The target is a PqqD family protein from Brevibacillus.

Target sequence: MRIFTKKQHRNLLTMRPILAKRITLEKTEEGISTVIIPRDSWLERLSVRYLRQPAVFRIKLDTLGSYVITRCTGAHTVAEIADEIRHEFGEQAEPVLPRLSQFLQMIDSNQWVTWREHE

Starting binder sequence: NPEEFEFDVTKEMLEALKNFRDQAKEKLEEVRRRGGEDDKEEEEILELMIQYYEFQYNRWVKILRMQL

In silico complex, binder last:
Amino acid sequence: MRIFTKKQHRNLLTMRPILAKRITLEKTEEGISTVIIPRDSWLERLSVRYLRQPAVFRIKLDTLGSYVITRCTGAHTVAEIADEIRHEFGEQAEPVLPRLSQFLQMIDSNQWVTWREHE
Amino acid sequence: NPEEFEFDVTKEMLEALKNFRDQAKEKLEEVRRRGGEDDKEEEEILELMIQYYEFQYNRWVKILRMQL
């Protein structure tokens, strides 16, 4: 289900993002996360085998992205994550909800996360 | 560092996709120079790879513009 359709937008705050099972996080010493994304399409698998390309994308996040992605466990609603960002970073993170929503929309559109509401 | 309070993942993705496309393009040029009929399927697959990576690259460019 696409949570970011215009019809679905009003439910965002109560939804709980969960990192997709195929996605792995590598955390560095400074708390920066790298997202490990397998290249599973048949054209990508051929690129890996035939052209010797890497089997995964390795995408390094910034501080705020790392903070959010490590909380995509299903334990936190979007509202709770937004409040945690405000507490941790203060005014430097404002406007928190629009920026967080845009990030979540991006990772949802790429199927890096799934969602739950009633747990 | 306050500048690190951004949600910027798109530039690394774009670089990876460009590199993957460029590798496929280089291989296609090599295959075409050899000119064998047995290479037709290989050329078609490489052309599909290039189209796939260009499509994904352009999709991520659109995502980056939405962040601005």

Every structure and outcome here is a computer model's prediction, and none comes from a laboratory measurement.

Problem: In the binder's first helix, Glu12 hydrogen-bonds to the backbone of target Lys60, Phe20 lies against target Arg39, Gln53, Pro54 and Phe57, and Lys27 meets target Tyr50 and Leu51. Could you tell me whether E12D, F20W and K27R improve predicted affinity?

Solution: No, predicted affinity drops sharply, so the starting design remains the running best. Asp12 hardly reaches the target, Trp20 loses a backbone hydrogen bond to target Gln53, and Arg27 leaves target Tyr50. Packing by the second helix also thins, perhaps because the larger side chains disturb its seating.

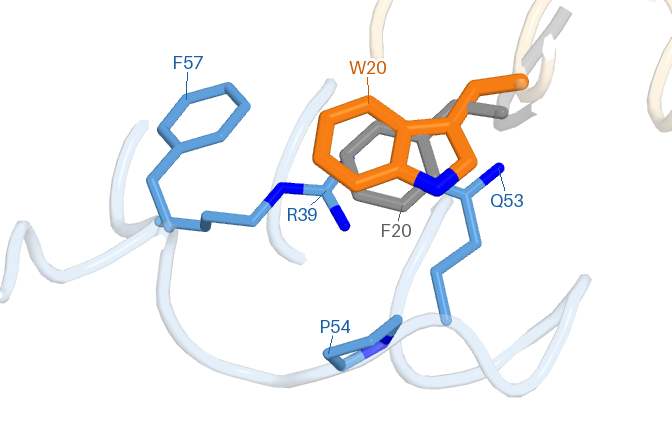
F20W beside target Arg39, Gln53, Pro54 and Phe57, with the old side chain gray, the new one orange and target residues blue. These views use one predicted model apiece and draw its polar contacts as dashes; a bond that most other predictions lack is treated as absent in the text.

Problem: Binder Tyr52 packs against target Leu43 and hydrogen-bonds to Glu44, while binder Gln67 rests on target Gln102. Categorise F20Q, Y52A and Q67N: is the predicted effect affinity-enhancing, affinity-reducing or affinity-neutral?

Solution: Strongly affinity-reducing, in the model. Gln20 hydrogen-bonds to target Arg39 and Gln53, and Asn67 to target Gln105, but Ala52 keeps only target Leu43. The new bonds apparently cannot repay the lost aromatic packing.

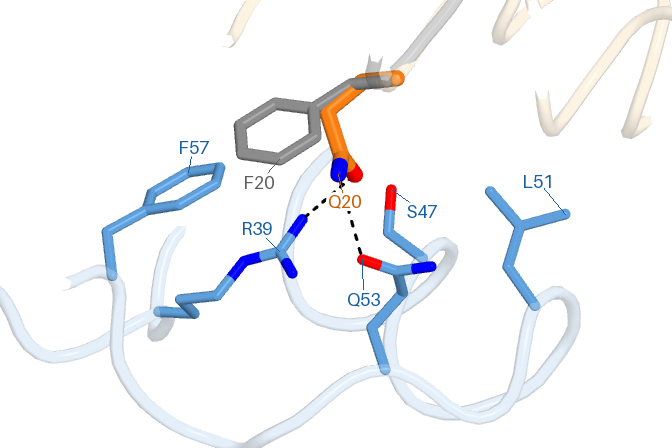
F20Q near target Arg39, Gln53 and Phe57, with the old binder laid onto the new pose.

Problem: Binder Ala24 grazes target Leu51, binder Ile45 grazes target Leu43 and Leu46, and binder Met66 makes a backbone hydrogen bond with target Gln102. Do A24N, I45V and M66E improve predicted binding?

Solution: No, they make it much worse, and the model cannot place the binder reliably. The modest original contacts do not explain so large a loss.

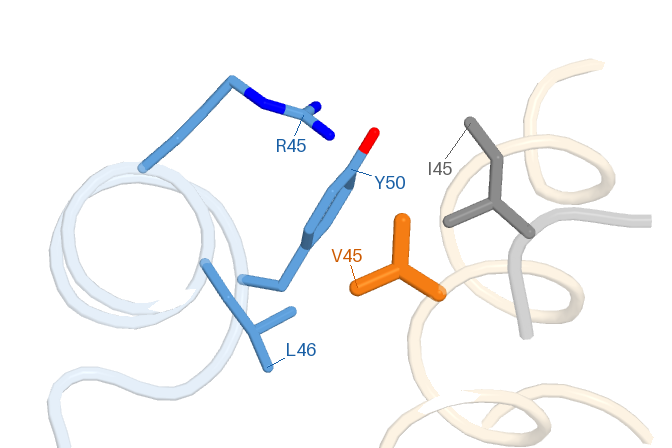
I45V near target Arg45, Leu46 and Tyr50.

Problem: Binder Leu17 rests on target Phe57, in the strand region that binder Glu12 also touches. Would you say E12V, L17Y and A24E raise predicted affinity?

Solution: No, it falls steeply, with no dependable docking. Valine cannot make glutamate's side-chain hydrogen bond, and polar replacements for Ala24 may suit the nearby target Leu51 poorly, but no mutation is isolated.

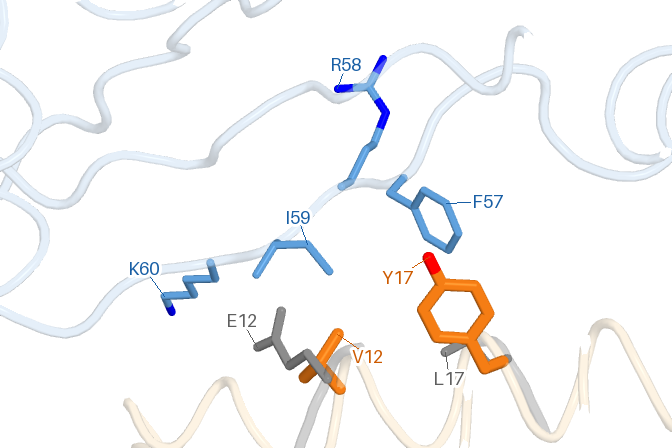
E12V and L17Y near target Phe57, Arg58, Ile59 and Lys60, with the variant laid onto the earlier pose.

Problem: Phe5, in the binder's opening loop, packs against target Thr63, Leu64, Phe89 and Gln92, and binder Leu46 against target Tyr50 and Leu51. How would you categorise the predicted effect of F5L, E12A and L46Q?

Solution: Heavily affinity-reducing, and the modelled placement is uncertain. Shrinking one hydrophobic contact while making another polar could weaken both ends of the interface.

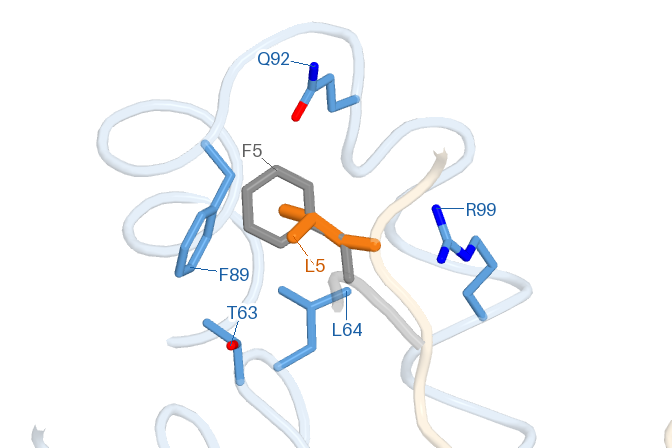
F5L near target Thr63, Leu64, Phe89, Gln92 and Arg99.

Problem: Tyr53, in the binder's second helix, hydrogen-bonds to target Arg39 and Ser47 and packs on Glu44. Does Y53L, together with E12V and K27Y, improve predicted binding?

Solution: No, it is far worse, and no trustworthy pose emerges. Leucine has no hydroxyl for those polar partners, a plausible cost alongside the other two mutations.

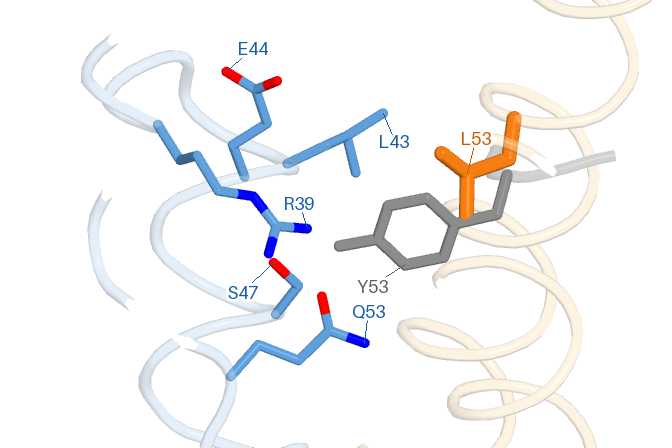
Y53L near target Arg39, Glu44 and Ser47.

Problem: Take the same three binder positions, which touch target Lys60, the Tyr50 and Leu51 pair, and the Arg39 and Ser47 pair. Can you tell me whether E12S, K27R and Y53W improve predicted affinity?

Solution: No, predicted affinity drops. Ser12 keeps the bond to the backbone of target Lys60, while Arg27 again retains only target Leu51. Trp53 hydrogen-bonds to target Glu44 instead of Arg39 and Ser47, suggesting that an indole cannot stand in for tyrosine's hydroxyl.

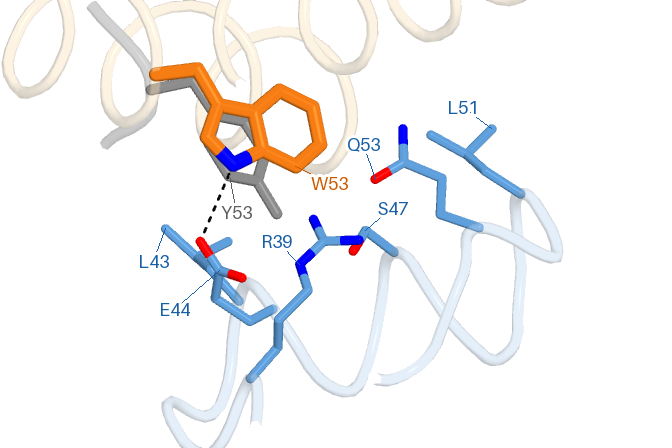
Y53W among target Arg39, Glu44, Ser47 and Gln53.

Problem: Binder Asp8 has a backbone hydrogen bond with target Asp62, and binder Met13 covers target Phe57 and Ile59. Categorise the predicted effect of D8E, M13V and Y53F.

Solution: Affinity-reducing, by prediction. Glu8 only brushes target Asp62, and the shorter Val13 loses target Phe57. Phe53 scarcely touches target Arg39 and Ser47, which again points to the hydroxyl, although the other losses may contribute.

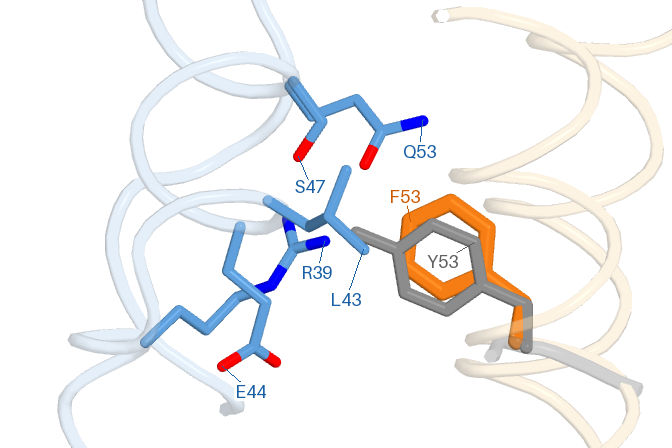
Y53F beside target Arg39, Ser47 and Gln53.

Problem: Binder Phe7 fills a largely hydrophobic pocket formed by target Leu64, Gly65, Val68, Arg99, Leu100 and Phe103. Do F7S, F20A and M66H improve predicted binding?

Solution: No, they are roughly neutral, and the running best stands. Ser7 and Ala20 keep only their backbone hydrogen bonds, and His66 skims target Gln105. Small gains elsewhere hardly explain this tolerance. Evidently neither ring is indispensable, so lost packing at position 20 is unlikely to explain the F20Q candidate by itself.

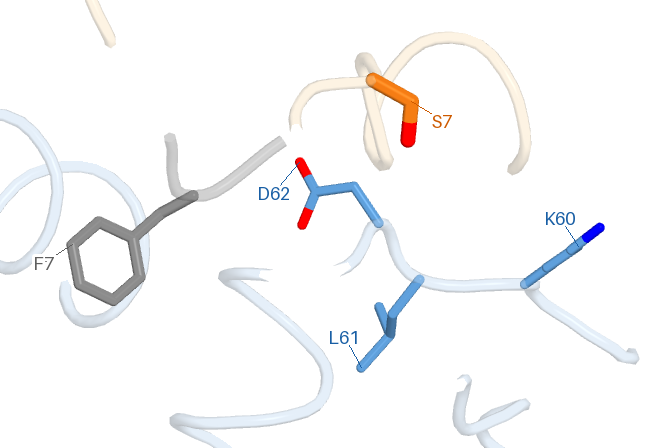
F7S near target Lys60, Leu61 and Asp62, with the old binder laid onto the new pose.

Problem: Binder Gln23 hydrogen-bonds to target Gln53, Met13 covers the target's strand, and Ile45 sits at the interface's edge. Might M13W, Q23N and I45Y improve predicted affinity?

Solution: No, it declines. Trp13 and Asn23 keep their partners, and Tyr45 adds packing and hydrogen bonds along the target helix from Leu43 to Tyr50. However, binder Glu12 and Ala16 lose their strand contacts, possibly displaced by the bulky tryptophan.

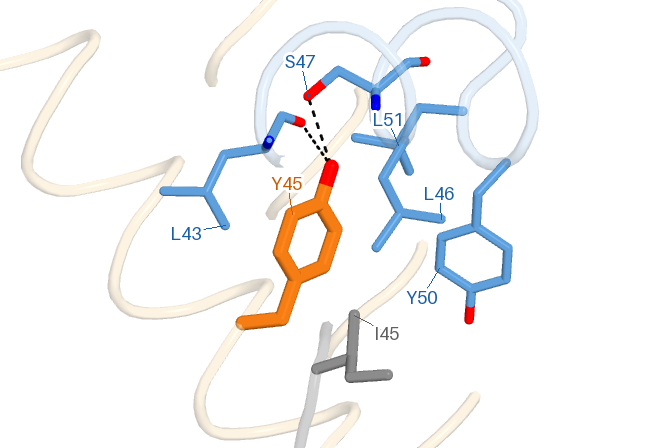
I45Y against target Leu43, Leu46, Ser47 and Tyr50.

Problem: Binder Met49 packs on target Leu46 and Ser47, and binder Arg59 hydrogen-bonds to target Asn110. Are Q23D, M49Y and R59E predicted to be affinity-enhancing, affinity-reducing or affinity-neutral?

Solution: Severely affinity-reducing, with no convincing modelled complex. Two hydrogen-bond donors become acids and a flexible side chain becomes a rigid ring, and any of these might be responsible.

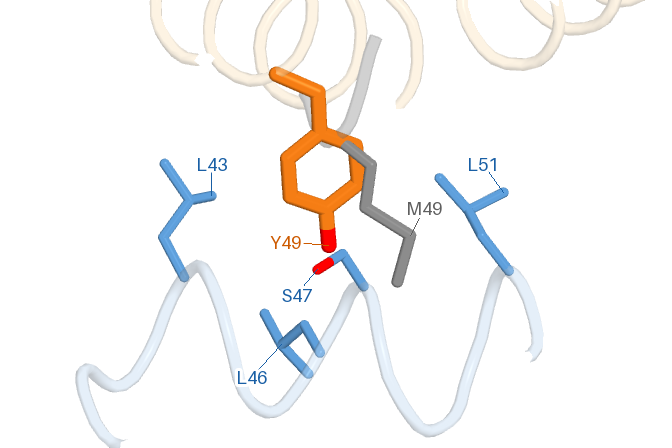
M49Y near target Leu43, Leu46, Ser47 and Leu51.

Problem: Return to binder Phe7 in its pocket, and to Glu12 and Met13 on the target's strand. Do F7N, E12D and M13F improve predicted binding?

Solution: No, it is about unchanged. Asn7 and Asp12 make no lasting contact, while Phe13 still covers target Phe57 and Ile59. The Glu12 hydrogen bond therefore seems dispensable, which shifts suspicion to its companion mutations in earlier candidates.

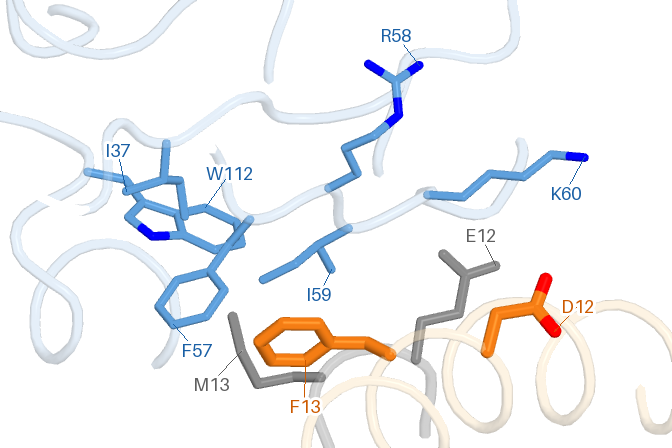
M13F and E12D near target Phe57, Ile59, Lys60 and Trp112.

Problem: Binder Pro2 lightly touches target Gln92, and Gln67, at the binder's other end, rests on target Gln102. Could you tell me whether P2L, E12N and Q67E improve predicted affinity?

Solution: No, predicted affinity is steady. Asn12 preserves the bond to the backbone of target Lys60 and packs on Ile59. Leu2 and Glu67 drift out of contact, suggesting that these terminal side chains contribute little here.

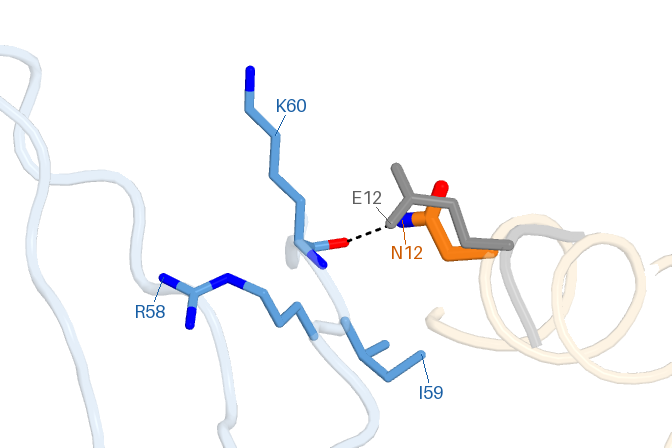
E12N beside target Arg58, Ile59 and Lys60.

Problem: Binder Glu42 hydrogen-bonds to target Tyr50, as Tyr52 does to target Glu44 and Arg59 to target Asn110. Categorise the predicted effect of E42I, Y52L and R59K.

Solution: Affinity-reducing, in the model. Ile42 disengages, Leu52 retains only target Leu43, and Lys59 scarcely reaches target Asn110. Binder Tyr53 also loses target Arg39, so the second helix's polar network probably matters collectively.

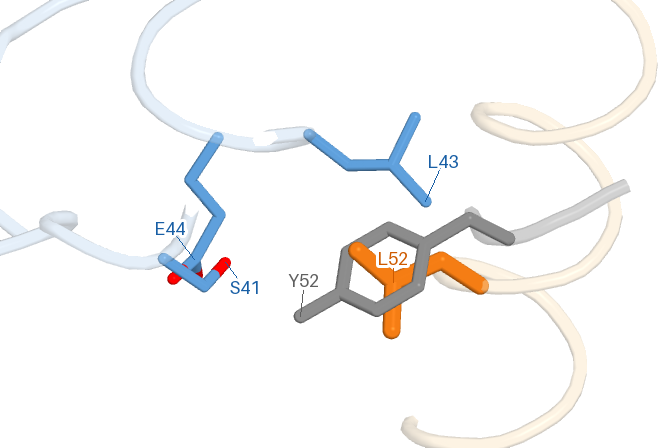
Y52L beside target Ser41, Leu43 and Glu44.

Problem: Consider the binder's pocket-filling Phe7, Leu46 against target Tyr50 and Leu51, and Arg59 beside target Asn110. Do F7W, L46E and R59G improve predicted binding?

Solution: No, they make it far worse, leaving the pose unresolved. Tryptophan may overfill the pocket, glutamate brings charge to a greasy contact, and glycine tends to loosen helices.

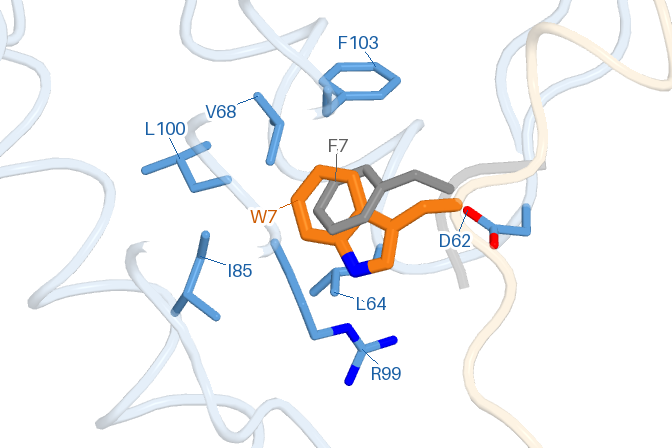
F7W near target Leu64, Val68, Leu100 and Phe103.

Problem: Binder Val31 just reaches target Tyr50, while Phe7 and Tyr53 hold the target's pocket and polar cluster. Would you expect F7D, V31L and Y53N to improve predicted affinity?

Solution: No, it plunges and the binder shifts. Asp7 forms a salt bridge with target Lys60, while Leu31 and Asn53 lose contact. Since other small residues are tolerated at position 7, the new charge or the missing tyrosine is a likelier cause than the vacated pocket.

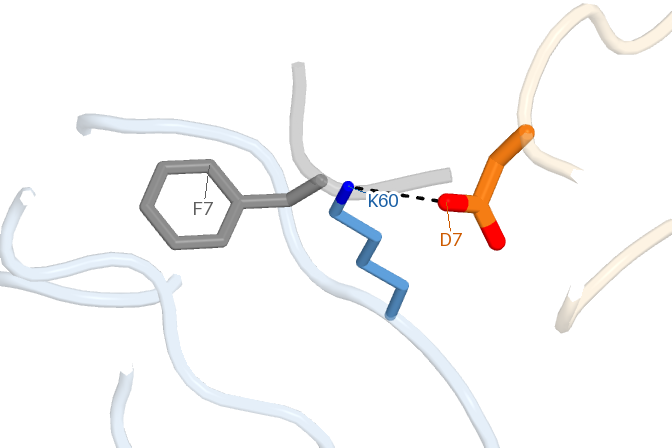
F7D beside target Lys60, with the old binder laid onto the new pose.

Problem: Binder Glu4 shares a backbone hydrogen bond with target Thr63, binder Glu6 forms a salt bridge with target Arg99, and binder Ala16 touches target Phe57. Categorise the predicted effect of E4D, E6P and A16Y.

Solution: Affinity-enhancing, by prediction, and this candidate becomes the running best. Tyr16 spreads over target Phe57 and Ile59 and hydrogen-bonds to the backbone of Arg58. Pro6 trades the salt bridge for packing on target Gln102 and Phe103, while Asp4 makes only glancing contact. Fuller strand coverage and a reseated loop may both help, since proline suits a helix's start.

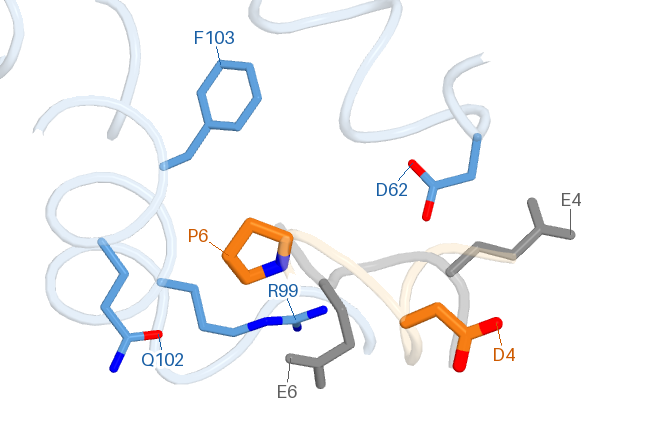
E6P and E4D near target Asp62, Arg99, Gln102 and Phe103, with the old binder laid onto the new pose.

Problem: In the new running best, binder Asn1 grazes target Asp62, Leu48 packs on target Leu43, and Met66 grazes target Gln102 and Gln105. Do N1S, L48Q and M66A improve predicted binding?

Solution: Yes, and all three join the running best. Gln48 still packs on target Leu43, while Ser1 and Ala66 remain marginal. These nearly unchanged contacts do not explain the gain.

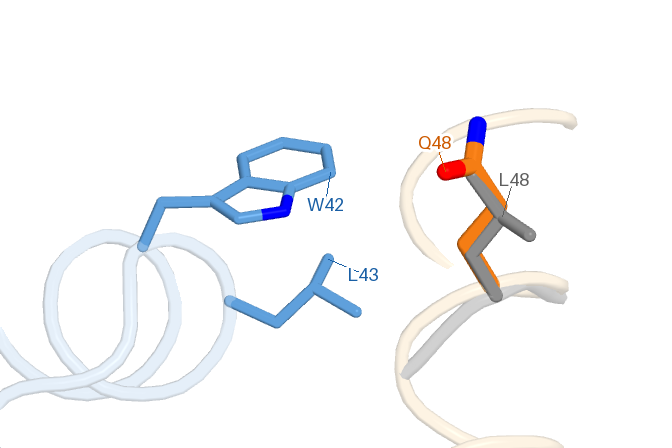
L48Q beside target Trp42 and Leu43.

Problem: Binder Phe5 now packs on target Leu64, Gly65, Arg99 and Phe103, Asp8 sits near the like-charged target Asp62, and Arg59 still bonds to target Asn110. Can you tell me whether F5P, D8I and R59Y improve predicted affinity?

Solution: No, it drops, and the running best is kept. Ile8 removes the charge clash and Tyr59 hydrogen-bonds to target Ser109 and Asn110, but Pro5 abandons the pocket. Binder Pro2 and Pro6 lose contacts too, suggesting that Phe5 anchors the loop.

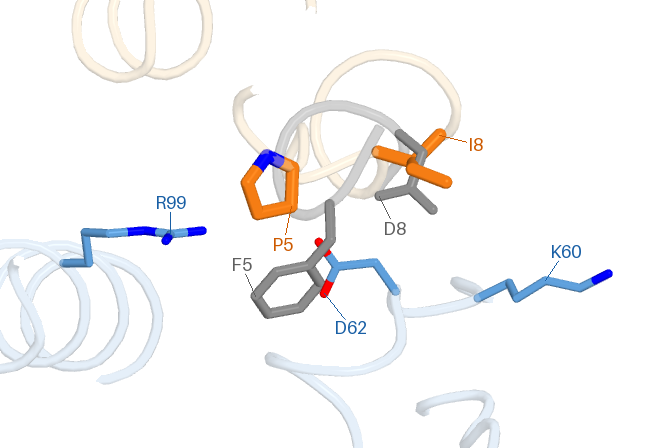
F5P and D8I near target Lys60, Asp62 and Arg99, with the old binder laid onto the new pose.

The overall best carries N1S, E4D, E6P, A16Y, L48Q and M66A, and has a confidently modelled interface and better predicted binding than the start.

Final binder sequence: SPEDFPFDVTKEMLEYLKNFRDQAKEKLEEVRRRGGEDDKEEEEILEQMIQYYEFQYNRWVKILRAQL

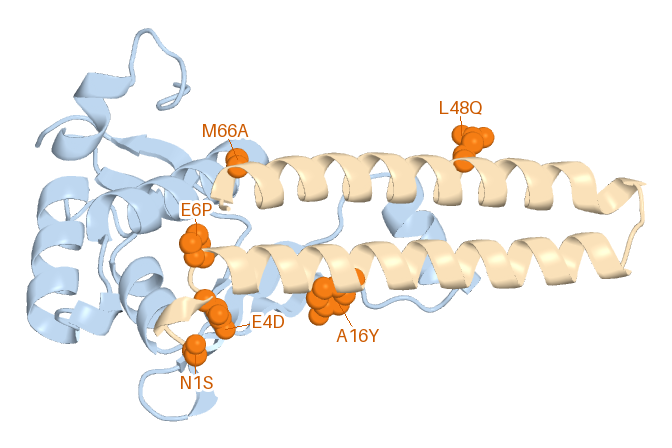
The final complex, with the target pale blue, the binder pale orange and side chains that differ from the start as orange spheres.

The predictions favor hydrophobic cover for the target's strand at Phe57 and Ile59, supplied by binder Val9, Met13, Tyr16 and Phe20, with Tyr16 also bonding to its backbone. Around target Leu64, Arg99 and Phe103, they favor Phe5 and Pro6, although the individual mutations are never tested alone.

On the binder's second helix, they favor tyrosines at 52 and 53, whose hydroxyls can serve target Arg39, Ser41, Glu44 and Ser47. Hydrophobic Leu46 and Met49 cover the target helix from Leu46 to Leu51, and Arg59 bonds to target Asn110. Binder Trp60 and Ile63 pack on target Met106 but are never varied.

Binder positions 7, 12 and 20 tolerate some smaller residues. The predictions caution against replacing Phe5, Tyr52, Tyr53 or Arg59, or making position 24 or 46 polar, since every candidate that does so fares worse, though always alongside other mutations.